A phenylalanine on one of the target's helices offered a broad aromatic face to the binder, at one end of a site that ran past a glycine and an isoleucine to polar and charged side chains. The target was a rapsyn N-terminal domain-containing protein from Salmonidae, and the binder was a 121-residue nanobody.

Target sequence: MGQDQTKQQVEKGLKLYQANQTDKALHVWTKVLEKTSDPGGKFRVLGCLITAHSEMGKYKEMLKVKQRERESPCQIH

Starting nanobody: QVQLVESGGGLVQAGGSLRLSCAASGFTADILNIYWYRQAPGKEREWVAAIYLGLGSIRYADSVKGRFTISRDNAKNTVYLQMNSLKPEDTAVYYCNVLSLLPDYRVENYWGQGTQVTVSA

Computed backbone of the complex, before any changes:
């Protein structure tokens, strides 16, 4: 999936999410994450997925995304 | 070195107002989510408010809706919590919490040290 298609699909997901079609938005963004070869697009779509799961109160879904990338410990004094 | 510093807490009478600030410094990572949490003595930390920057939405816990307002000053990297119509049950240490996404796709979670809010009858 190239840069232009990645951008179009990310925006499609945003419109779906704003229209309260959240499951469809997540589906669109998950396909982008799996198929994109565009690093900037991958970064953007991962941000959308993490933010959307957080807003929907699905913190454990966000932890599954973090398991692909090790999270640094929270800094506490 | 990333730091979150809360300020603006204090003692206030029921019905009063306070404005909390959370100043973020020392990092260049993209911020995804900004939260306020609070913890009363002997209770678990509870979520209060959120800004979901990637989606442009704001959410509140039911217990604070209509009384608290979260906002952000992008120029100063500062988040605010305006607390109106305060009740004794709002007494707690208030924490800001930031979730950021690094360029290497790692997610980092930062907490401030907290600011005490005490609401007297």
């Amino acid at each position: 999936m190239g840069q232009d298609q990645t951008k179009q699909q990310v925006e499609k997901g945003l419109k779906l999410y704003q229209a309260n079609q959240t499951d469809k938005a997540l589906h669109v963004w998950t396909k982008v994450l799996e198929k994109t070869s565009d690093p900037g697009g991958k970064f953007r779509v991962l941000g959308c997925l993490i933010t959307a799961h957080s807003e929907m109160g699905k913190y454990k879904e966000m932890l599954k995304v973090k398991q692909r990338e090790r999270e640094s410990p929270c800094q506490i004094h | 070195q990333v730091q979150l510093v809360e300020s603006g807490g204090g003692l206030v009478q029921a019905g009063g107002s306070l404005r909390l600030s959370c100043a973020a410094s020392g990092f260049t990572a993209d911020i995804l989510n900004i939260y306020w949490y609070r913890q009363a003595p002997g209770k678990e930390r509870e979520w209060v408010a959120a800004i979901y920057l990637g989606l442009g939405s704001i959410r509140y816990a039911d217990s604070v809706k209509g009384r608290f307002t979260i906002s952000r000053d992008n120029a100063k990297n500062t988040v605010y919590l305006q607390m109106n119509s305060l009740k004794p049950e709002d007494t707690a240490v208030y924490y800001c919490n930031v979730l950021s996404l690094l360029p290497d796709y790692r997610v980092e979670n930062y907490w401030g040290q907290g600011t005490q809010v005490t609401v007297s009858a």

All structures were predicted, and all changes in binding were computed from them rather than measured. Residues are numbered sequentially along each chain, not by an antibody scheme, and mutations always refer to the binder.

## Variant 1

L32F+N33T+D104S altered L32, which lay against target G47 and I50, N33, which hydrogen-bonded to target S54, and D104, which had no lasting contact. With these mutations, the binder was predicted to hold the target less firmly. No reliable placement emerged. A ring may have crowded the helix, or threonine fallen short of S54, but the effects were inseparable.

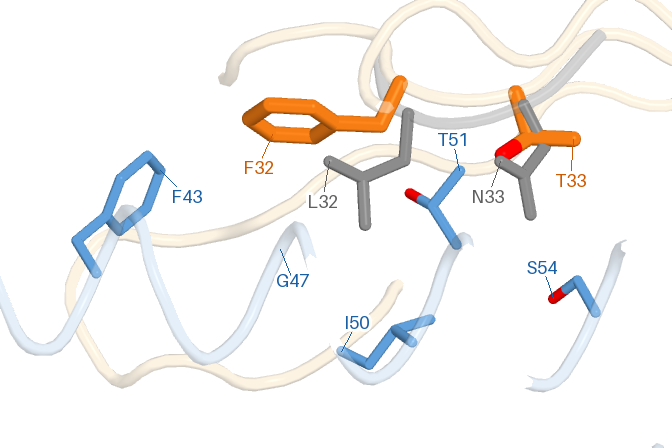
L32F+N33T overlaid on the earlier pose near target G47, I50 and S54, with old side chains gray, new ones orange and target residues blue. These views use one predicted model apiece and draw its polar contacts as dashes; the discussion ignores those that don't recur across predictions.

## Variant 2

Y105R replaced a CDR3 tyrosine resting on target K42, F43 and L46. What it produced was essentially unaltered predicted binding, and the starting design was retained. The binder docked differently, however, with R105 against target Q18 and N20, so the tie did not show that arginine suited the tyrosine's hydrophobic patch.

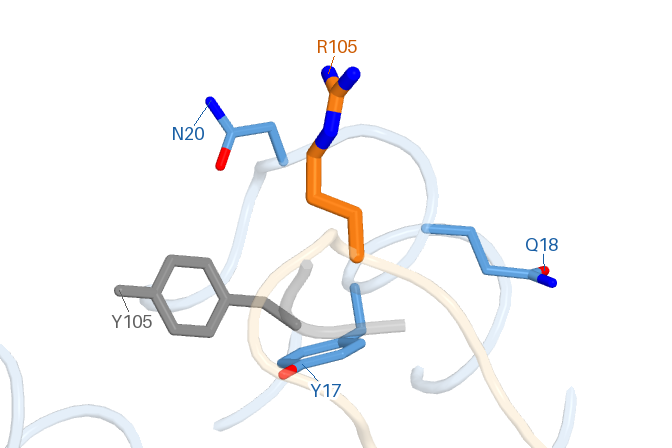
Y105R near target Y17, Q18 and N20, with the old binder overlaid on the new pose.

## Variant 3

T28I changed a CDR1 residue with no persistent target contact. The outcome was a predicted gain in binding, making this the best design so far. I28 made no lasting contact either, leaving the gain unexplained by the interface.

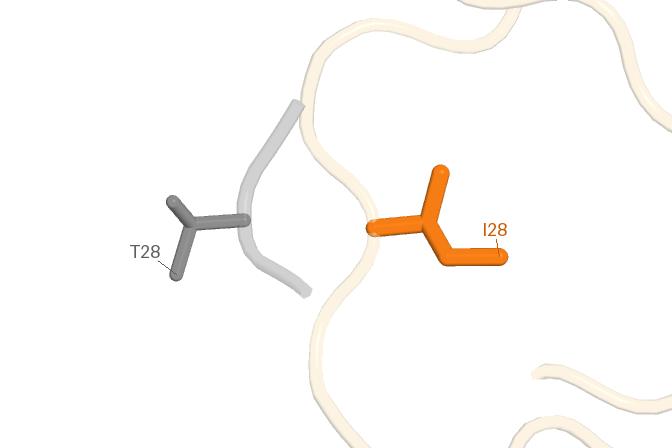
T28I, with the old binder overlaid on the new pose and no target residue near enough to draw.

## Variant 4

Y35L+Y52S removed two tyrosines: Y35 grazed target S54 and K58, while Y52 covered target T51, S54 and E55. With both replaced, the modelled binder held the target less firmly. Its position became uncertain, perhaps because the smaller side chains left this stretch of helix uncovered.

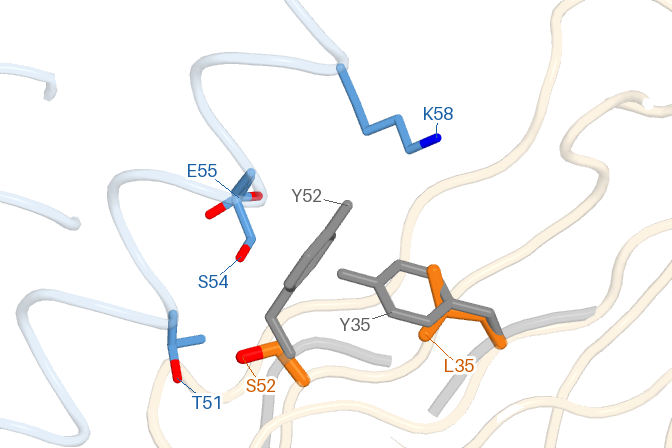
Y35L+Y52S overlaid on the earlier pose beside target T51, S54, E55 and K58.

## Variant 5

L55V shortened a CDR2 leucine lodged among target Y17, W29, T51 and A52. It produced tighter predicted binding and was carried forward. V55 kept Y17, T51 and A52, exchanged W29 for target L14, and formed a backbone hydrogen bond to target Q18. The shorter hydrophobic side chain probably let the loop settle closer into this pocket between helices.

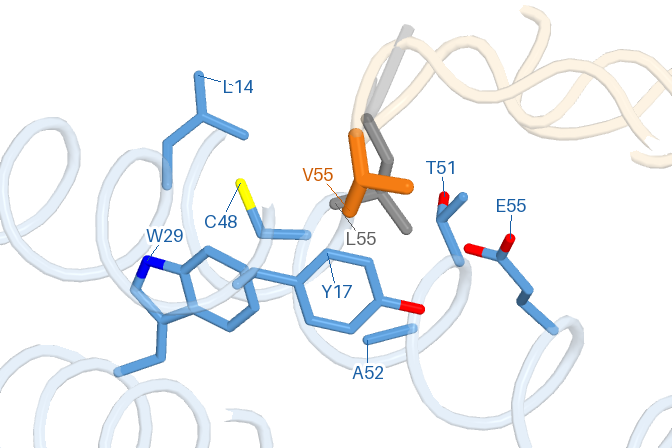
L55V among target L14, Y17, W29, T51 and A52.

## Variant 6

Y52H+S57R+Y105W changed Y52, over target T51, S54 and E55; S57, hydrogen-bonded to E55; and Y105, on target K42, F43 and L46. The outcome was a large predicted loss of binding. No dependable complex was modelled, and with both ends of the interface disturbed, no single mutation could be blamed.

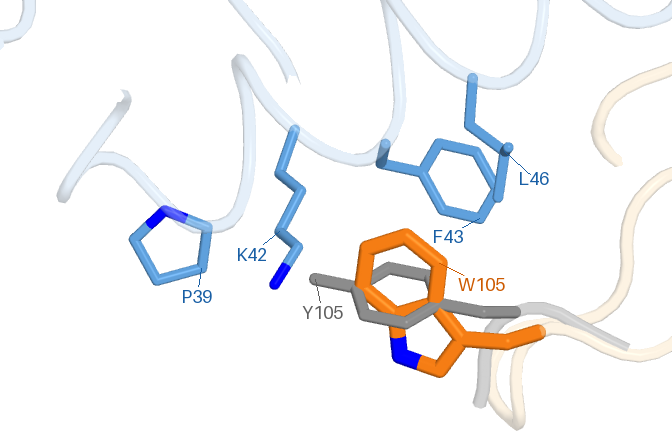
Y105W beside target P39, K42, F43 and L46.

## Variant 7

Y52L+G56E replaced the tyrosine on target T51, S54 and E55, and a glycine without steady contacts. With this pair, the binder was expected to hold the target less firmly. L52 kept T51 and E55, while E56 gained a salt bridge to target R44 and a backbone hydrogen bond to target Q18. Binder N33 switched its hydrogen bond from S54 to T51, and framework residues Y37 and W47 lost target K58 and M62, respectively. These losses may have outweighed the new charge pair.

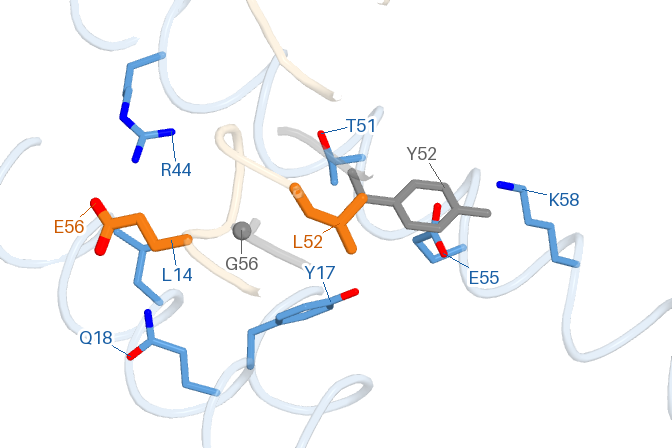
Y52L+G56E with target Q18, R44, T51 and E55.

## Variant 8

Y52I+G54Y+V55I reworked CDR2, where Y52 covered target T51, S54 and E55, the G54 backbone hydrogen-bonded to target R44, and V55 filled the pocket by target L14 and Y17. The combination produced much weaker predicted binding. The binder could not be placed with confidence; so much reshaping of one short loop may have spoiled its fit.

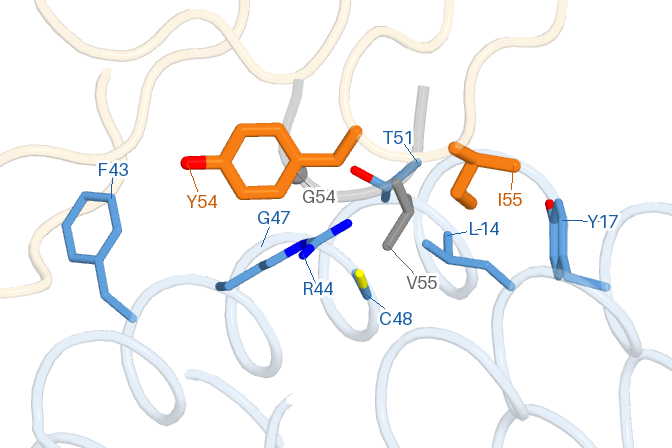
G54Y+V55I near target L14, Y17, R44, G47 and T51.

## Variant 9

L53F+S57Y+L101V enlarged L53, which brushed target T51, and S57, which bonded to target E55, and shortened L101, which lay on target F43 and L46. The outcome was a severe loss of computed binding. The docking was unresolved, and either crowding in CDR2 or reduced reach toward F43 could have contributed.

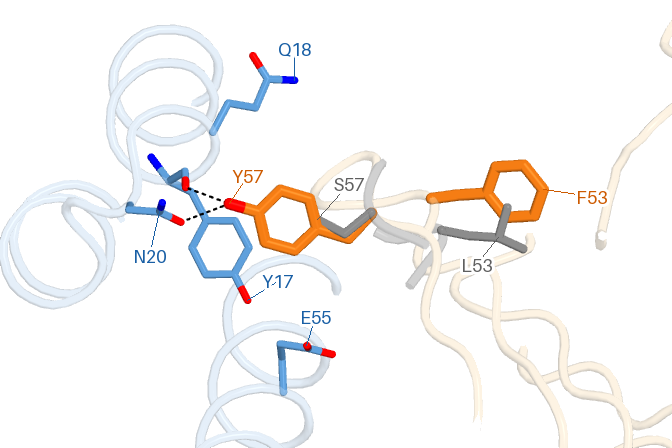
L53F+S57Y near target Y17, Q18, N20 and E55.

## Variant 10

L32M+Y105W changed the leucine on target G47 and I50 and the tyrosine on target K42, F43 and L46. With these mutations, the binder was predicted to hold the target far less firmly. No convincing arrangement was found. Both variants containing Y105W had fared badly, hinting that tryptophan was too bulky, although it was never tested alone.

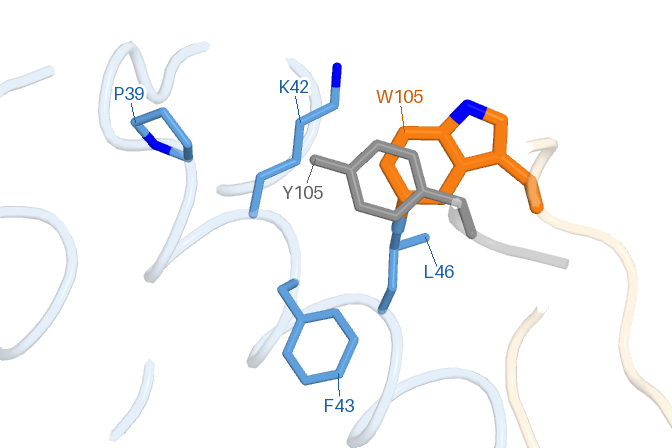
Y105W against target P39, K42, F43 and L46.

## Variant 11

Y52V replaced only the ring lying across target T51, S54 and E55. What it produced was far weaker predicted binding, with no well-defined complex. Valine, short and branched near the backbone, probably could not cover the surface that tyrosine, and in part leucine, had reached.

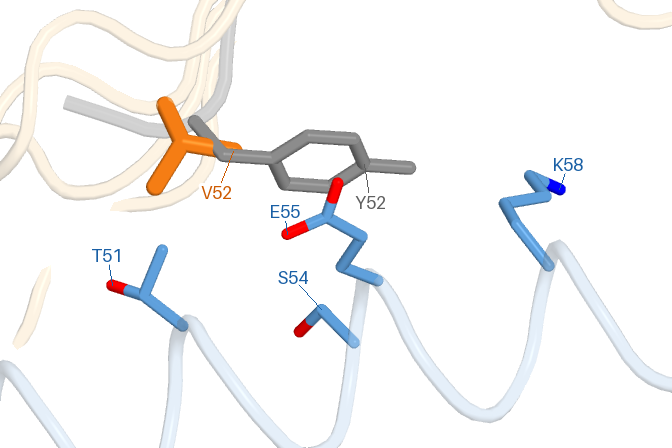
Y52V overlaid on the earlier pose by target T51, S54, E55 and K58.

## Variant 12

L99K altered a CDR3 leucine in only glancing contact with target I50 and S54. The outcome was a large predicted loss of binding, and the binder's position was unclear. Lysine may have brought an unpaired charge beside hydrophobic I50, or leucine may have supported the binder's own loops.

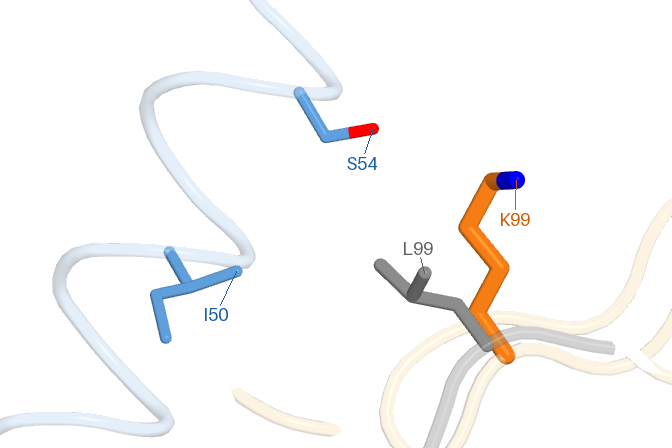
L99K beside target I50 and S54.

## Variant 13

V55D replaced the valine that sat among target L14, Y17, T51 and A52 and bonded through its backbone to target Q18. With aspartate, the modelled binder held the target much less firmly and lacked a settled placement. Burying a carboxylate in this largely nonpolar pocket would likely cost its hydration with little in return.

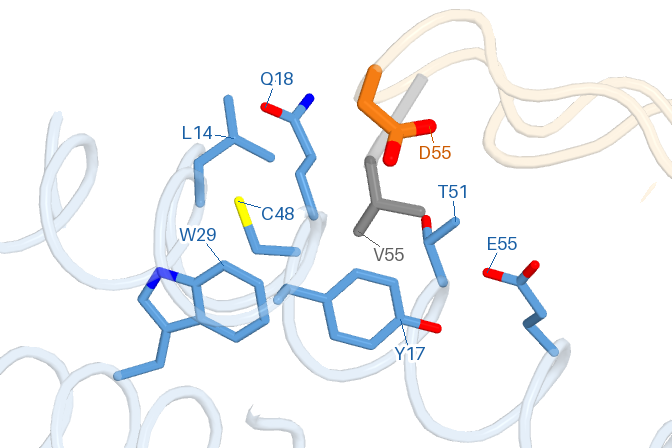
V55D overlaid on the earlier pose among target L14, Y17, W29 and T51.

## Variant 14

L32Y+L101N changed the leucines on target G47 and I50, and on target F43 and L46, respectively. The pair produced much weaker computed binding and no trustworthy structure of the complex. Tyrosine may have been too large over G47, or asparagine too polar for F43.

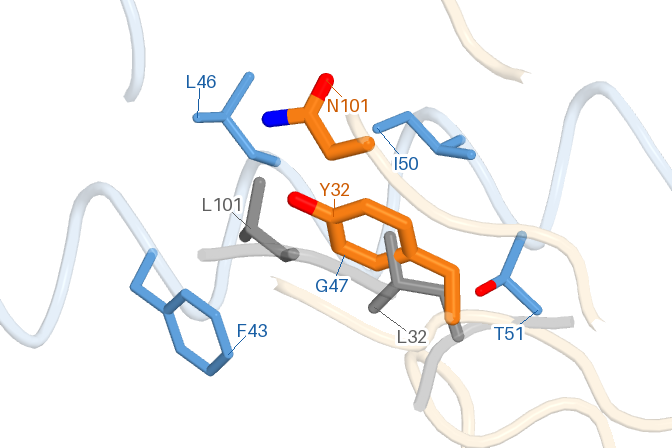
L32Y+L101N near target F43, L46, G47 and I50.

## Variant 15

V55H again replaced the valine enclosed by target L14, Y17, T51 and A52. The outcome was a steep predicted loss of binding, with the docking left in doubt. A rigid, polar ring probably fitted poorly in a pocket that had favored valine even over leucine.

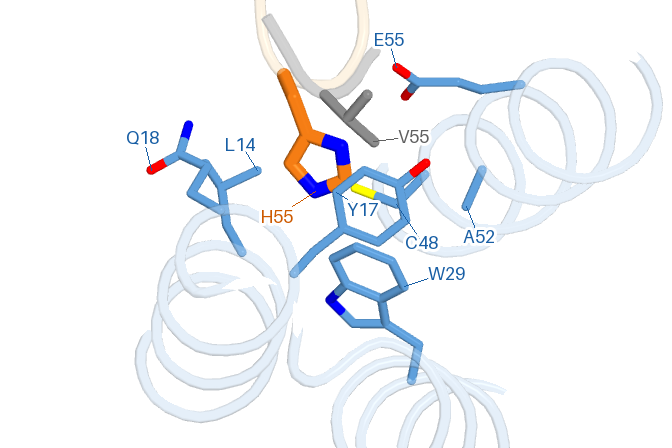
V55H overlaid on the earlier pose among target L14, Y17, W29 and A52.

## Variant 16

G54F+N109H changed the glycine whose backbone bonded to target R44, and a CDR3 asparagine without steady contacts. With these mutations, the binder was predicted to hold the target more firmly, and this became the best design so far. F54 lay across target R44, G47, C48 and T51, plausibly filling space left by the absent side chain of G47. H109 made no lasting contact, and binder D62 lost a salt bridge to target K66. The new ring was the likelier cause, though it was not isolated.

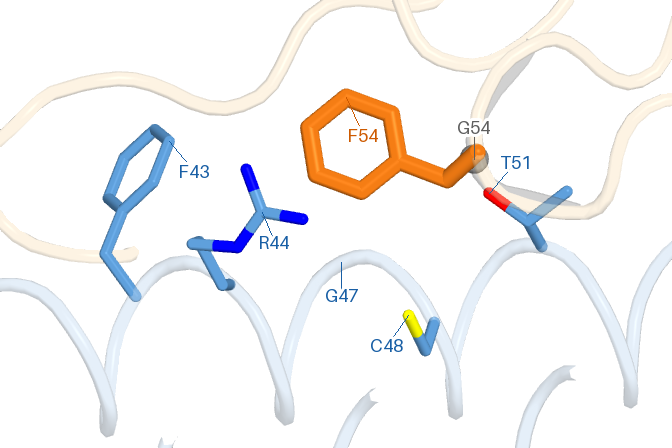
G54F over target R44, G47, C48 and T51.

## Variant 17

L32N+F54Y+Y105V altered L32 on target G47 and I50, F54 on target R44, G47, C48 and T51, and Y105 on target K42, F43 and L46. What they produced was far weaker predicted binding. The binder shifted: N32 hydrogen-bonded to T51, Y54 kept the phenylalanine's partners, and V105 merely grazed L46. Lost hydrophobic coverage at positions 32 and 105 seemed the likeliest explanation.

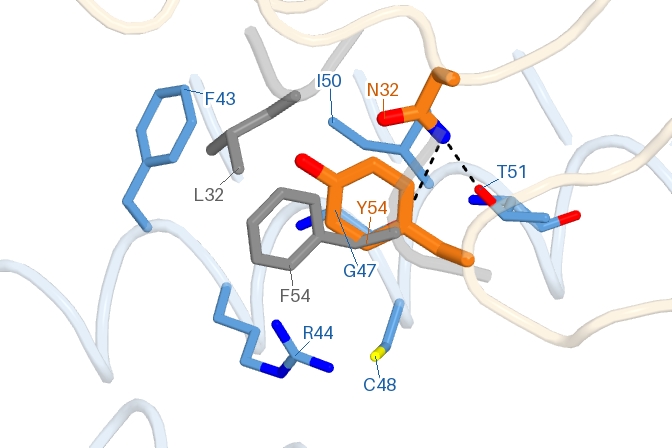
L32N+F54Y beside target R44, G47, C48, I50 and T51.

## Variant 18

Y52L+G56E+S57R replaced Y52 on target T51, S54 and E55, G56, which had no steady partner, and S57, which bonded to E55. The outcome was a predicted gain in binding, and the mutations were kept. In a shifted pose, L52 lay on T51 and E55, and E56 paired with target R44. R57 rested on target Y17 and hydrogen-bonded to its backbone and to target N20. Binder Y35 gained hydrogen bonds to E55 and target K58, N33 moved from S54 to T51, and F54 lost C48 and T51.

Y52L+G56E had weakened predicted binding in variant 7, so the reach of R57 may have made the difference. However, the binder now also carried G54F+N109H, which prevented crediting arginine alone.

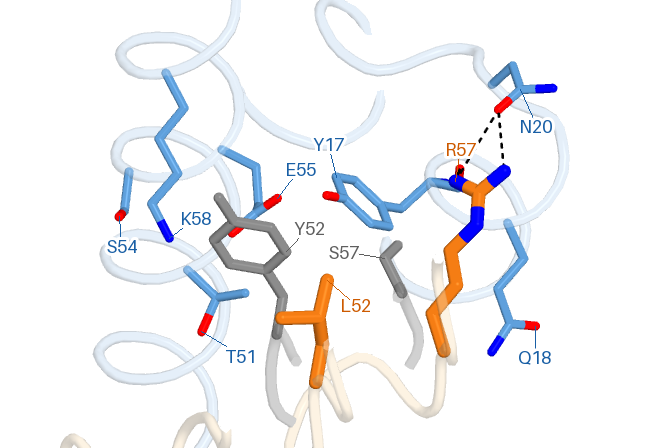
Y52L+S57R with target Y17, N20, T51 and E55.

## The resulting design

Variant 18 was the best overall, carrying T28I+Y52L+G54F+V55's parent mutation L55V, together with G56E+S57R+N109H. Its interface was confidently modelled, and its predicted binding was far stronger than that of the starting design.

Final nanobody: QVQLVESGGGLVQAGGSLRLSCAASGFIADILNIYWYRQAPGKEREWVAAILLFVERIRYADSVKGRFTISRDNAKNTVYLQMNSLKPEDTAVYYCNVLSLLPDYRVEHYWGQGTQVTVSA

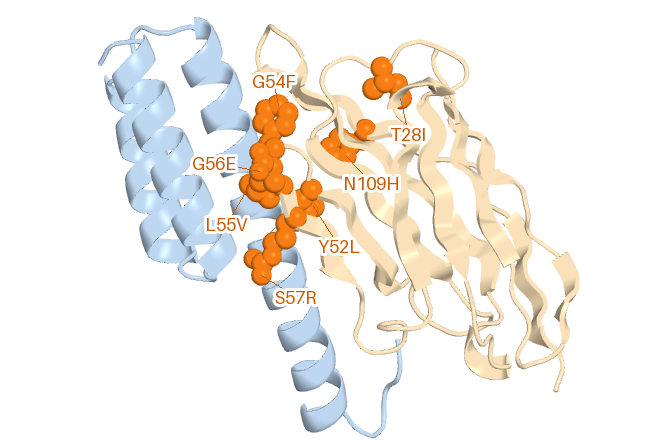
The whole final complex, with the target pale blue, the binder pale orange and side chains differing from the start as orange spheres.

## What the predictions favored

The clearest preference was for a small hydrophobic residue at binder position 55, in the pocket lined by target L14, Y17, W29, C48 and T51. Valine outperformed leucine, whereas aspartate and histidine were strongly disfavored.

Around target F43, G47 and I50, the predictions favored nonpolar coverage from binder L32, F54, L101, Y105 and V107, although much of this evidence came from combined mutations. Position 52 appeared to need enough length to cover target T51 and E55, supplied by tyrosine or, in the final setting, leucine.

At the polar margins, the favored design placed an acid at 56 against target R44, an arginine at 57 along target Y17 and N20, and hydrogen-bonding groups at 33, 35 and 37 facing target T51, E55 and K58. These worked as a set, and a new salt bridge did not guarantee a gain. The predictions argued against charge at 55, lysine at 99, valine at 52 and, less certainly, tryptophan at 105 or polar replacements for L32 and L101.